Biochemist: The target is a hemerythrin-like domain-containing protein from Mycobacteriaceae.

Target sequence: MVETFVHSTDDVVEFLRGQHNQIKDMFDDVVHASGSPARERAFVELRQLLAVHETAEEMVVHPRARRDIDGGDIIVDARLLEEHEAKEQLAALEDMDIDSQEFMDALIVFKATVVDHAEREETPRSSTGSSATSPQMS

Starting minibinder: QSWFSFLFSGKWSPSLIEIAERLKEQLEERIERAERRLEEADDDDEREYYRALIEIYEELLRFIREVLEYARR

The predicted pose of the binder on its target:
Amino acid sequence: MVETFVHSTDDVVEFLRGQHNQIKDMFDDVVHASGSPARERAFVELRQLLAVHETAEEMVVHPRARRDIDGGDIIVDARLLEEHEAKEQLAALEDMDIDSQEFMDALIVFKATVVDHAEREETPRSSTGSSATSPQMS
Amino acid sequence: QSWFSFLFSGKWSPSLIEIAERLKEQLEERIERAERRLEEADDDDEREYYRALIEIYEELLRFIREVLEYARR
């Protein structure tokens, strides 16, 4: 029963991984947009996909990871801290002039935050039988 | 402050409708695939796997339908 449930999250993780690739492409759209109206449209689209994607993870992935993975609370807490940082960076970007160097510099940092977070979420969780060696404690 | 609040914190956008409709279609396809595999399953562990998977995707589909409902108002 529990083992079957843990295996079902792998398909969901693969589904969400596809969205990670879409998000990466949308960052490139913002960076390479020709002019302010196109950049603004790309940025709104990026924000909306990020909001949908991260909400879905919070609804279905994180609660199951807490329940089903050894050390799941620690893992999920780390991911939520990363998501909080990303939310603060996004809010800051929304207050900047989209044509400014300040915006572009902050966008590069934000992209790095989001991509690193996504890659950590794509790492297989220990529920699949891959051994993570734990230190022995006396 | 939830990520959900960023969906609606700014201006209305047709992009949200397009994003949500694409995700809805992808979720529906995955549910249909999982339902077929559930019918074909030969043992109880495999059936439990696909039932749990369908339940997860149905939860996500309800969320995406809610997003569409808000975006169309």

The structures here are computed rather than measured, as is every verdict on whether binding rises, falls or holds.

Step 1 puts F6W, L60N and F63Y into the binder. What happens?

Structural biologist: Computed binding goes down sharply, and no reliable complex emerges. Originally, the binder's Phe6 lies against target Arg47, Lys87, Leu90 and Ala91, while its Leu60 and Phe63 cover a largely hydrophobic patch including target Ala56, Val60 and Met59. Adding polar groups there may be costly, but the mutations can't be separated.

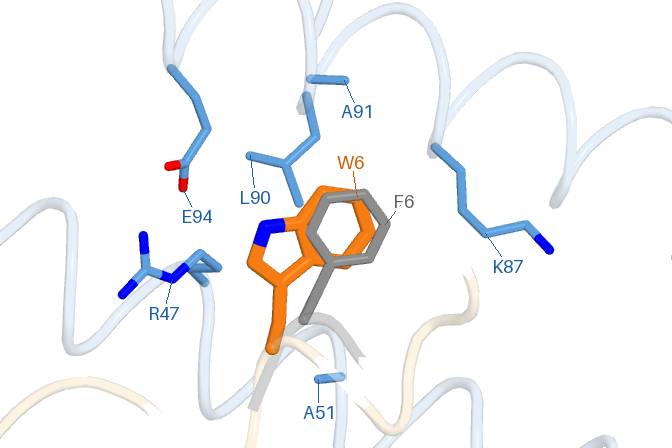
F6W near target Arg47, Lys87 and Leu90, with the old side chain gray, the new one orange and target residues blue. In every panel, a dashed line is a polar contact in that particular model; a bond that most other predictions lack is treated as absent in the text.

Biochemist: Step 2 tries L7F and L53G on the starting design.

Structural biologist: That is expected to hurt. In the binder's first helix, Leu7 touches target Gln48, Ala51 and Val52, whereas phenylalanine keeps only Ala51. In its third helix, Gly53 loses leucine's contact with target Asp11, and glycine also tends to destabilize helices.

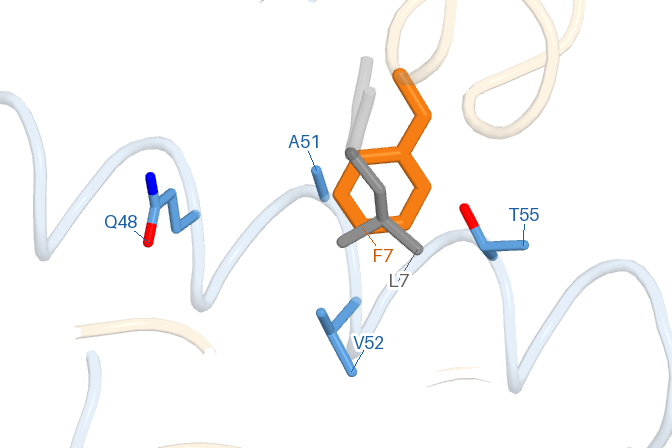
L7F beside target Gln48, Ala51 and Val52, with the old binder overlaid on the new pose.

Biochemist: What about W3F, F6L and I56L in step 3?

Structural biologist: Computed binding goes down steeply, leaving no trustworthy pose. The binder's Trp3 normally spans target Leu50, Ala51, Glu54, Lys87 and Leu90, so shrinking it and nearby Phe6 plausibly underfills that surface. I56L also reshapes the side chain facing target Val12 and Val60.

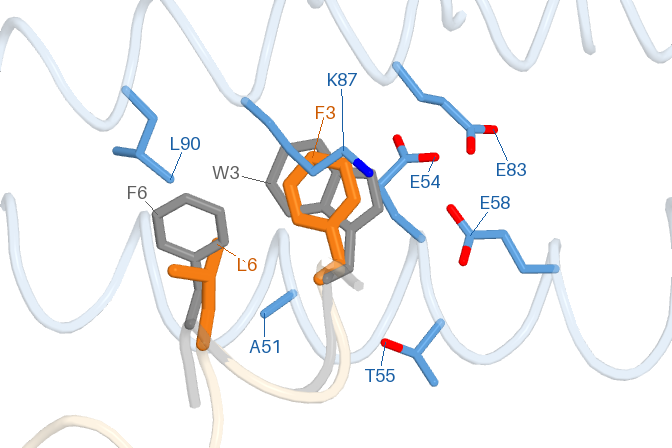
W3F and F6L near target Ala51, Glu54, Lys87 and Leu90.

Biochemist: Step 4 pairs L27Q with E48S.

Structural biologist: The pair is expected to hurt badly, and the binder's placement becomes uncertain. Its Leu27, in the second helix, rests on target Phe15, a ring that probably suits a hydrocarbon better than an amide. Its Glu48 touches target Thr4, so either loss could matter.

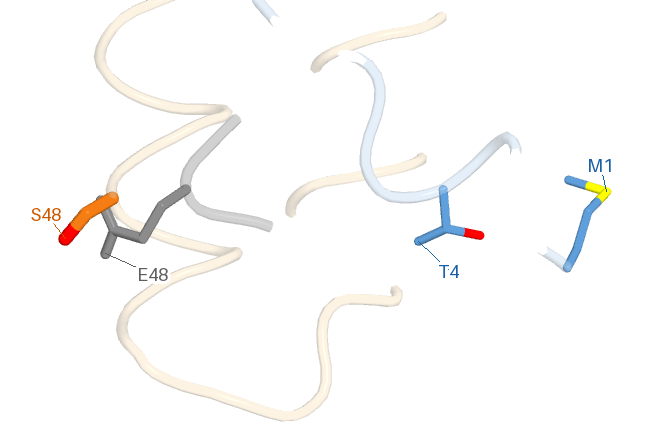
E48S beside target Met1 and Thr4.

Biochemist: And step 5, with S15Q and I56K?

Structural biologist: Down goes computed binding, by a lot, with no dependable structure. The binder's Ser15 sits by target Glu45, and its Ile56 against target Val12, Val60 and Arg64. Lysine would put a positive charge beside two valines and an arginine, which looks unfavorable.

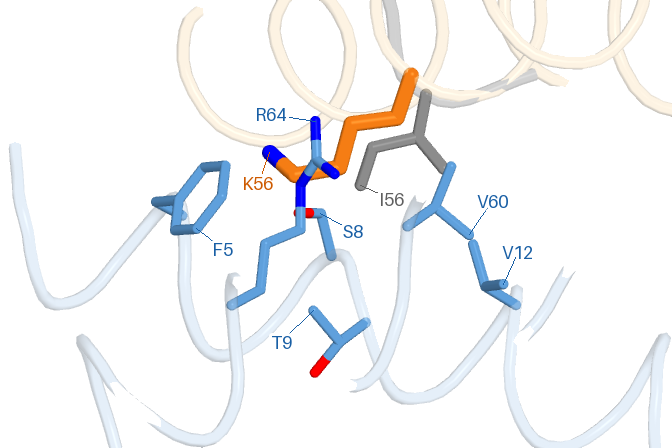
I56K near target Val12, Val60 and Arg64, with the variant overlaid on the earlier pose.

Biochemist: Step 6 brings Q1L and R30Y.

Structural biologist: Computed binding goes down. The binder's first residue still hydrogen-bonds to target Lys87, since that bond uses its backbone. Tyr30 keeps arginine's contact with target Phe15 but cannot replace the salt bridge to Asp11, which may explain the decline.

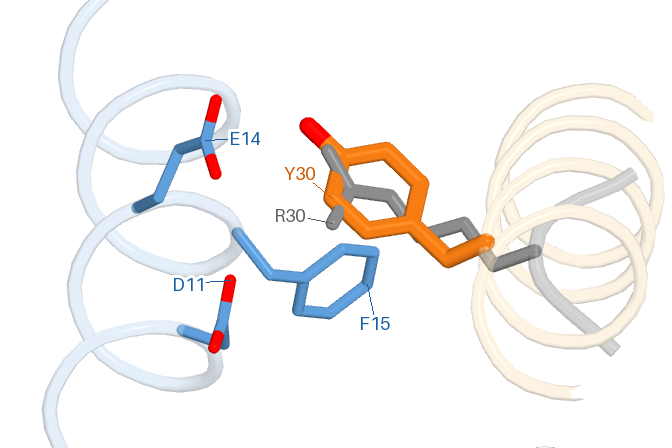
R30Y beside target Asp11, Glu14 and Phe15.

Biochemist: Step 7 changes the same positions, with Q1P and R30A.

Structural biologist: These are expected to hurt greatly, and no convincing complex forms. Alanine has neither the charge for target Asp11 nor much reach toward Phe15. Proline also constrains the binder's backbone where it meets target Lys87, so the blame may be shared.

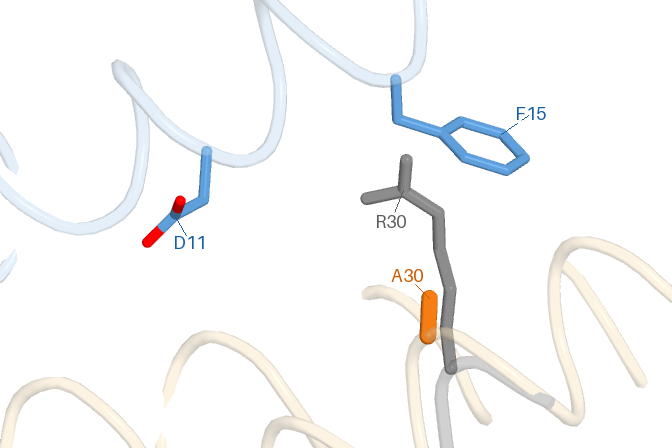
R30A near target Asp11 and Phe15.

Biochemist: How do E48S, E59Q and L60A fare in step 8?

Structural biologist: Computed binding goes down a long way. The binder's Ser48 makes no lasting contact, and its Gln59 trades a salt bridge with target Arg64 for a hydrogen bond. Its Ala60 only grazes target Val60, where leucine covers both that and Ala56, suggesting a gap in the hydrophobic packing.

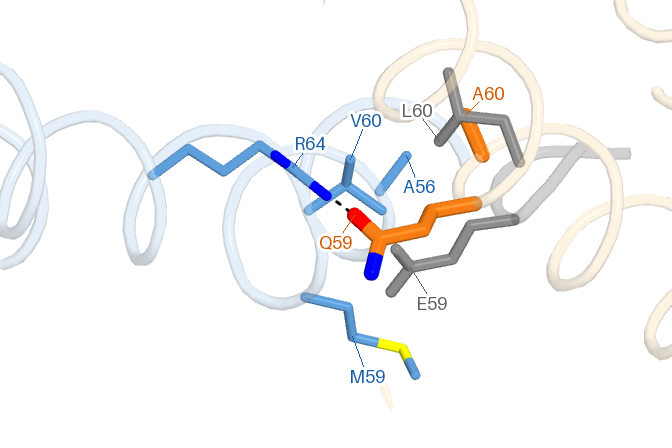
E59Q and L60A facing target Ala56, Val60 and Arg64.

Biochemist: Step 9 combines D45H, L53N and Y57V.

Structural biologist: The combination is expected to hurt severely. The binder's Tyr57 hydrogen-bonds to target Asp11 and lies against Val12 and Phe15; valine does none of this. Its Asn53 loses Asp11 too, and its Arg30 salt bridge disappears, so that whole patch seems to loosen. Binder position 45 has little contact either way.

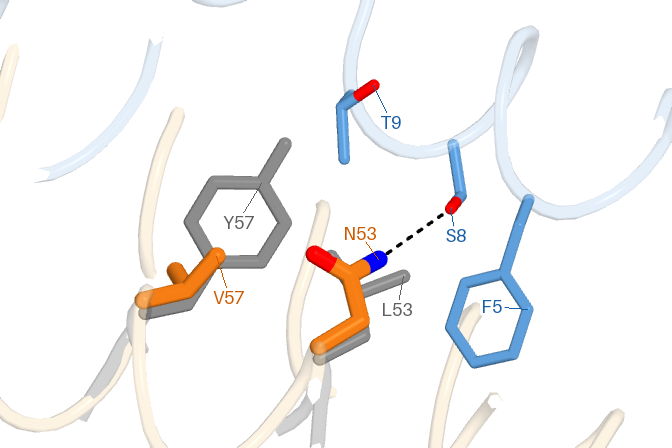
L53N and Y57V near target Phe5, Ser8 and Thr9, with the old binder overlaid on the new pose.

Biochemist: Step 10 is F6L, L16D and E59M.

Structural biologist: Computed binding goes far down, without a credible pose. The binder gives up its Phe6 ring and the Glu59 charge facing target Arg64. Aspartate also replaces its Leu16, which lies against target Gln48, and burying a charge there could be expensive.

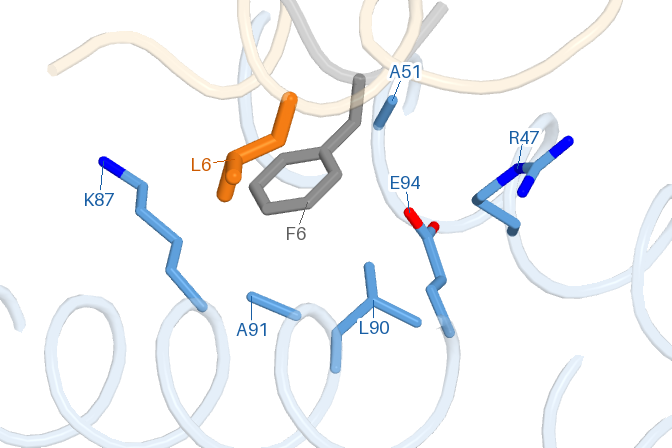
F6L among target Arg47, Lys87, Leu90 and Ala91.

Biochemist: What do E39R and E48S do in step 11?

Structural biologist: Computed binding stays about level, so the starting design remains the baseline. Binder position 39 has no persistent target contact with either residue, and its Ser48 merely brushes target Thr4. That tolerance suggests the mutations accompanying E48S caused the losses in steps 4 and 8.

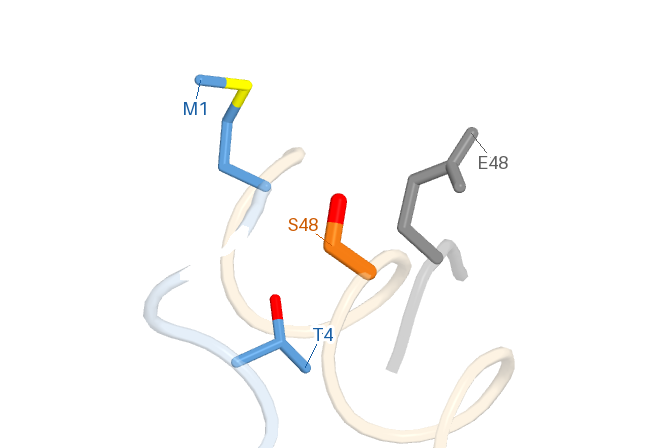
E48S near target Met1 and Thr4.

Biochemist: Step 12 tests F6Q with L60A.

Structural biologist: They are expected to hurt heavily, and the model finds no reliable docking. Both strip hydrophobic surface from the binder, at position 6 opposite target Leu90 and Ala91, and at position 60 opposite target Ala56 and Val60.

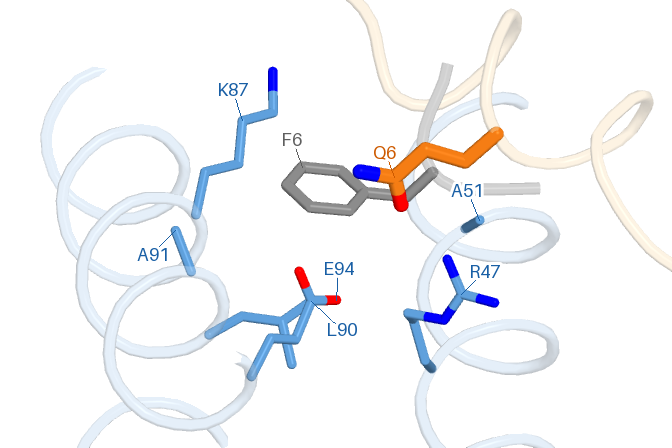
F6Q near target Arg47, Leu90 and Ala91.

Biochemist: Step 13 introduces F6W, W12Y and Y49N.

Structural biologist: Computed binding goes up sharply, and this becomes the baseline. The binder's Trp6 keeps phenylalanine's packing partners and extends to target Glu94. Its Asn49 retains tyrosine's contacts with target His7 and Ser8, adds Phe5, and hydrogen-bonds to Ser8 and the backbone of Val6 and Ser8. A small amide seems well suited to that exposed backbone. Binder Tyr12 just skims target Gln48.

No single mutation earns the credit, but F6W also appears in step 1, which points to L60N or F63Y as the trouble there.

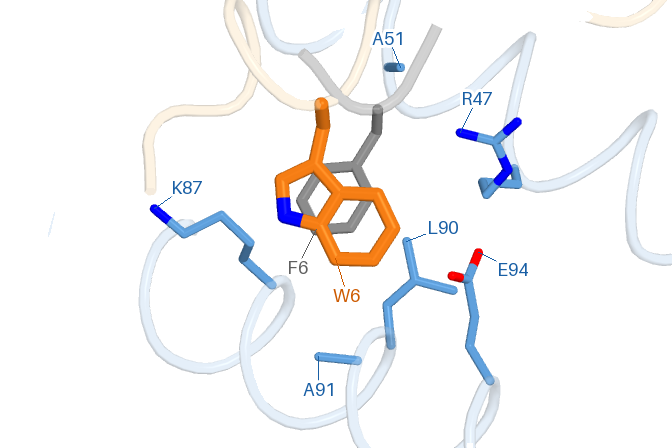
F6W among target Arg47, Lys87, Leu90, Ala91 and Glu94.

Biochemist: Step 14 adds F4Y and I19R to that baseline.

Structural biologist: These are expected to help, and both carry forward. The binder's Ile19 lies against target Gln48 and Leu49; the longer arginine instead hydrogen-bonds to Gln22 and rests on Met26, using both its polar tip and its hydrocarbon stem. Binder Tyr4 hardly touches target Thr55, where phenylalanine contacts both Thr55 and Met59. The gain may therefore come from Arg19, though it isn't tested alone.

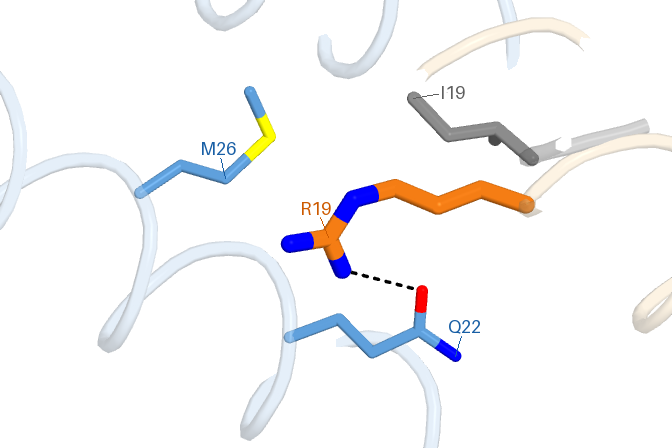
I19R beside target Gln22 and Met26, with the old binder overlaid on the new pose.

Biochemist: What about R30N and R37V in step 15?

Structural biologist: Computed binding goes down markedly. In the baseline, the binder's Arg30 forms salt bridges with target Asp11 and Glu14, and its Arg37 pairs with Asp11 too. The shorter, neutral replacements lose those bridges. Together with steps 6 and 7, this suggests the acidic patch prefers long, positive side chains.

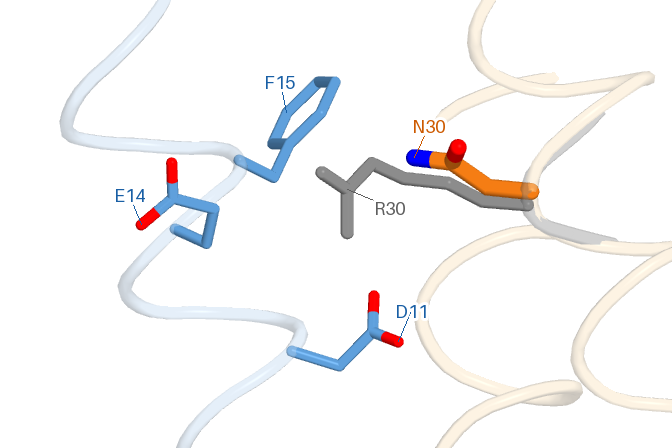
R30N near target Asp11, Glu14 and Phe15.

Biochemist: Step 16 makes W3T, G10Q and I56E.

Structural biologist: That is expected to hurt a great deal, and the pose becomes unreliable. Threonine is probably too small to replace the binder's Trp3 across target Leu50, Ala51 and Lys87. Glutamate at binder position 56 might suit target Arg64 but would also face hydrophobic Val12. The binder's Gly10, in a loop, scarcely contacts the target, though its flexibility may matter.

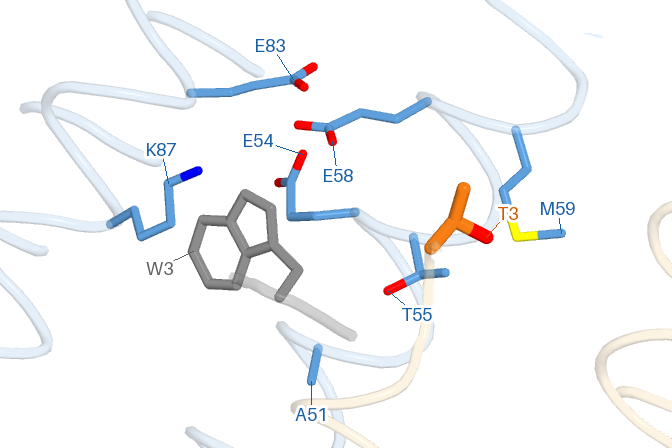
W3T near target Ala51, Glu54 and Lys87, with the variant overlaid on the earlier pose.

Biochemist: Step 17 has Y4W and L60Y.

Structural biologist: Computed binding is essentially unchanged, so the baseline stays. The binder's Trp4 restores contact with target Thr55. Its Tyr60 keeps target Ala56, swaps Val60 for Phe15 and hydrogen-bonds to Gln19. The new contacts bring no clear gain, but position 60 apparently accepts a large ring.

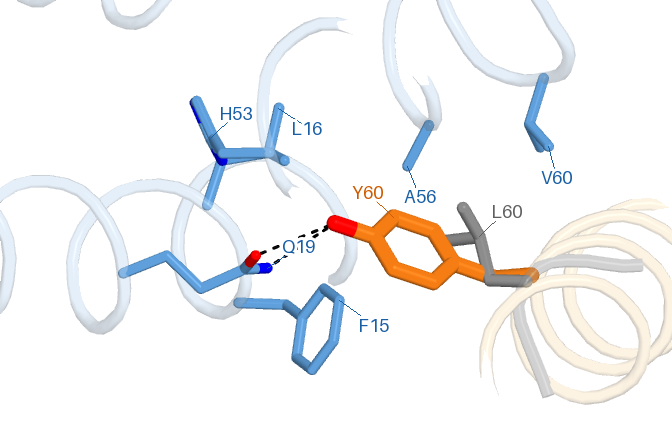
L60Y among target Phe15, Gln19, Ala56 and Val60.

Biochemist: And step 18, with L7I and E59N?

Structural biologist: Computed binding goes up, and both mutations are kept. The binder's Ile7 touches target Ala51, Val52 and Thr55 just as leucine does. Its Asn59 stays against target Val60, and Glu59 already lacks the Arg64 salt bridge in the baseline. The contacts don't explain this improvement.

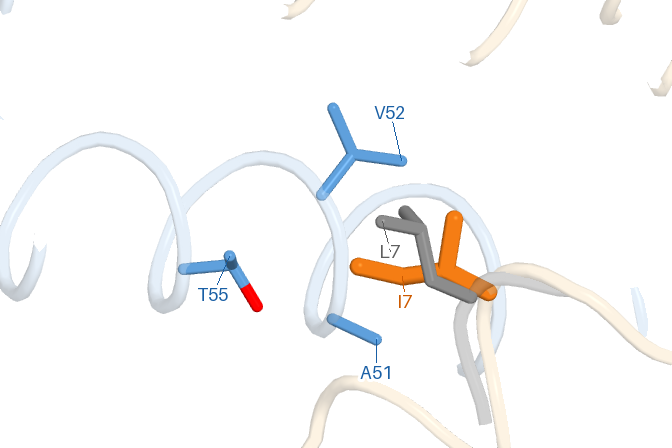
L7I against target Ala51, Val52 and Thr55.

Biochemist: Which design comes out best overall?

Structural biologist: The one from step 18, carrying F4Y, F6W, L7I, W12Y, I19R, Y49N and E59N. Its computed binding is far above the starting design's, and its interface is confidently predicted.

Final sequence: QSWYSWIFSGKYSPSLIERAERLKEQLEERIERAERRLEEADDDDERENYRALIEIYENLLRFIREVLEYARR

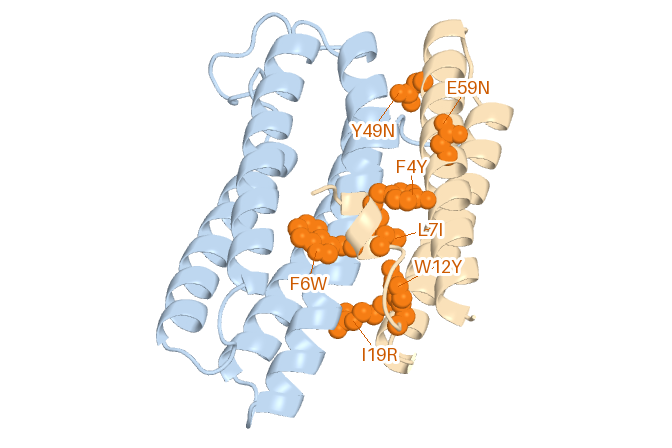
The final complex, with the target pale blue, the binder pale orange and side chains that differ from the start as orange spheres.

Biochemist: So what does this target want from a binder?

Structural biologist: The predictions favor large aromatics at binder positions 3 and 6, both tryptophan here, over the target surface around Ala51, Lys87 and Leu90, with an aliphatic residue at 7. They favor hydrophobic packing from binder Leu27 on target Phe15, and from binder Ile56, Leu60 and Phe63 across target Val12, Val52, Ala56 and Val60.

On the polar side, they favor binder arginines at 30, 33 and 37 facing target Asp11 and Glu14, with binder Tyr57 also bonding to Asp11. Binder Asn49 suits the target backbone around Val6 and Ser8, and binder Arg19 reaches target Gln22.

They argue against shrinking the aromatic anchors, neutralizing Arg30, charging position 56, or putting small residues at 60, while binder positions 39 and 48 look tolerant. Since the mutations always come in groups, each preference for a single position remains an inference.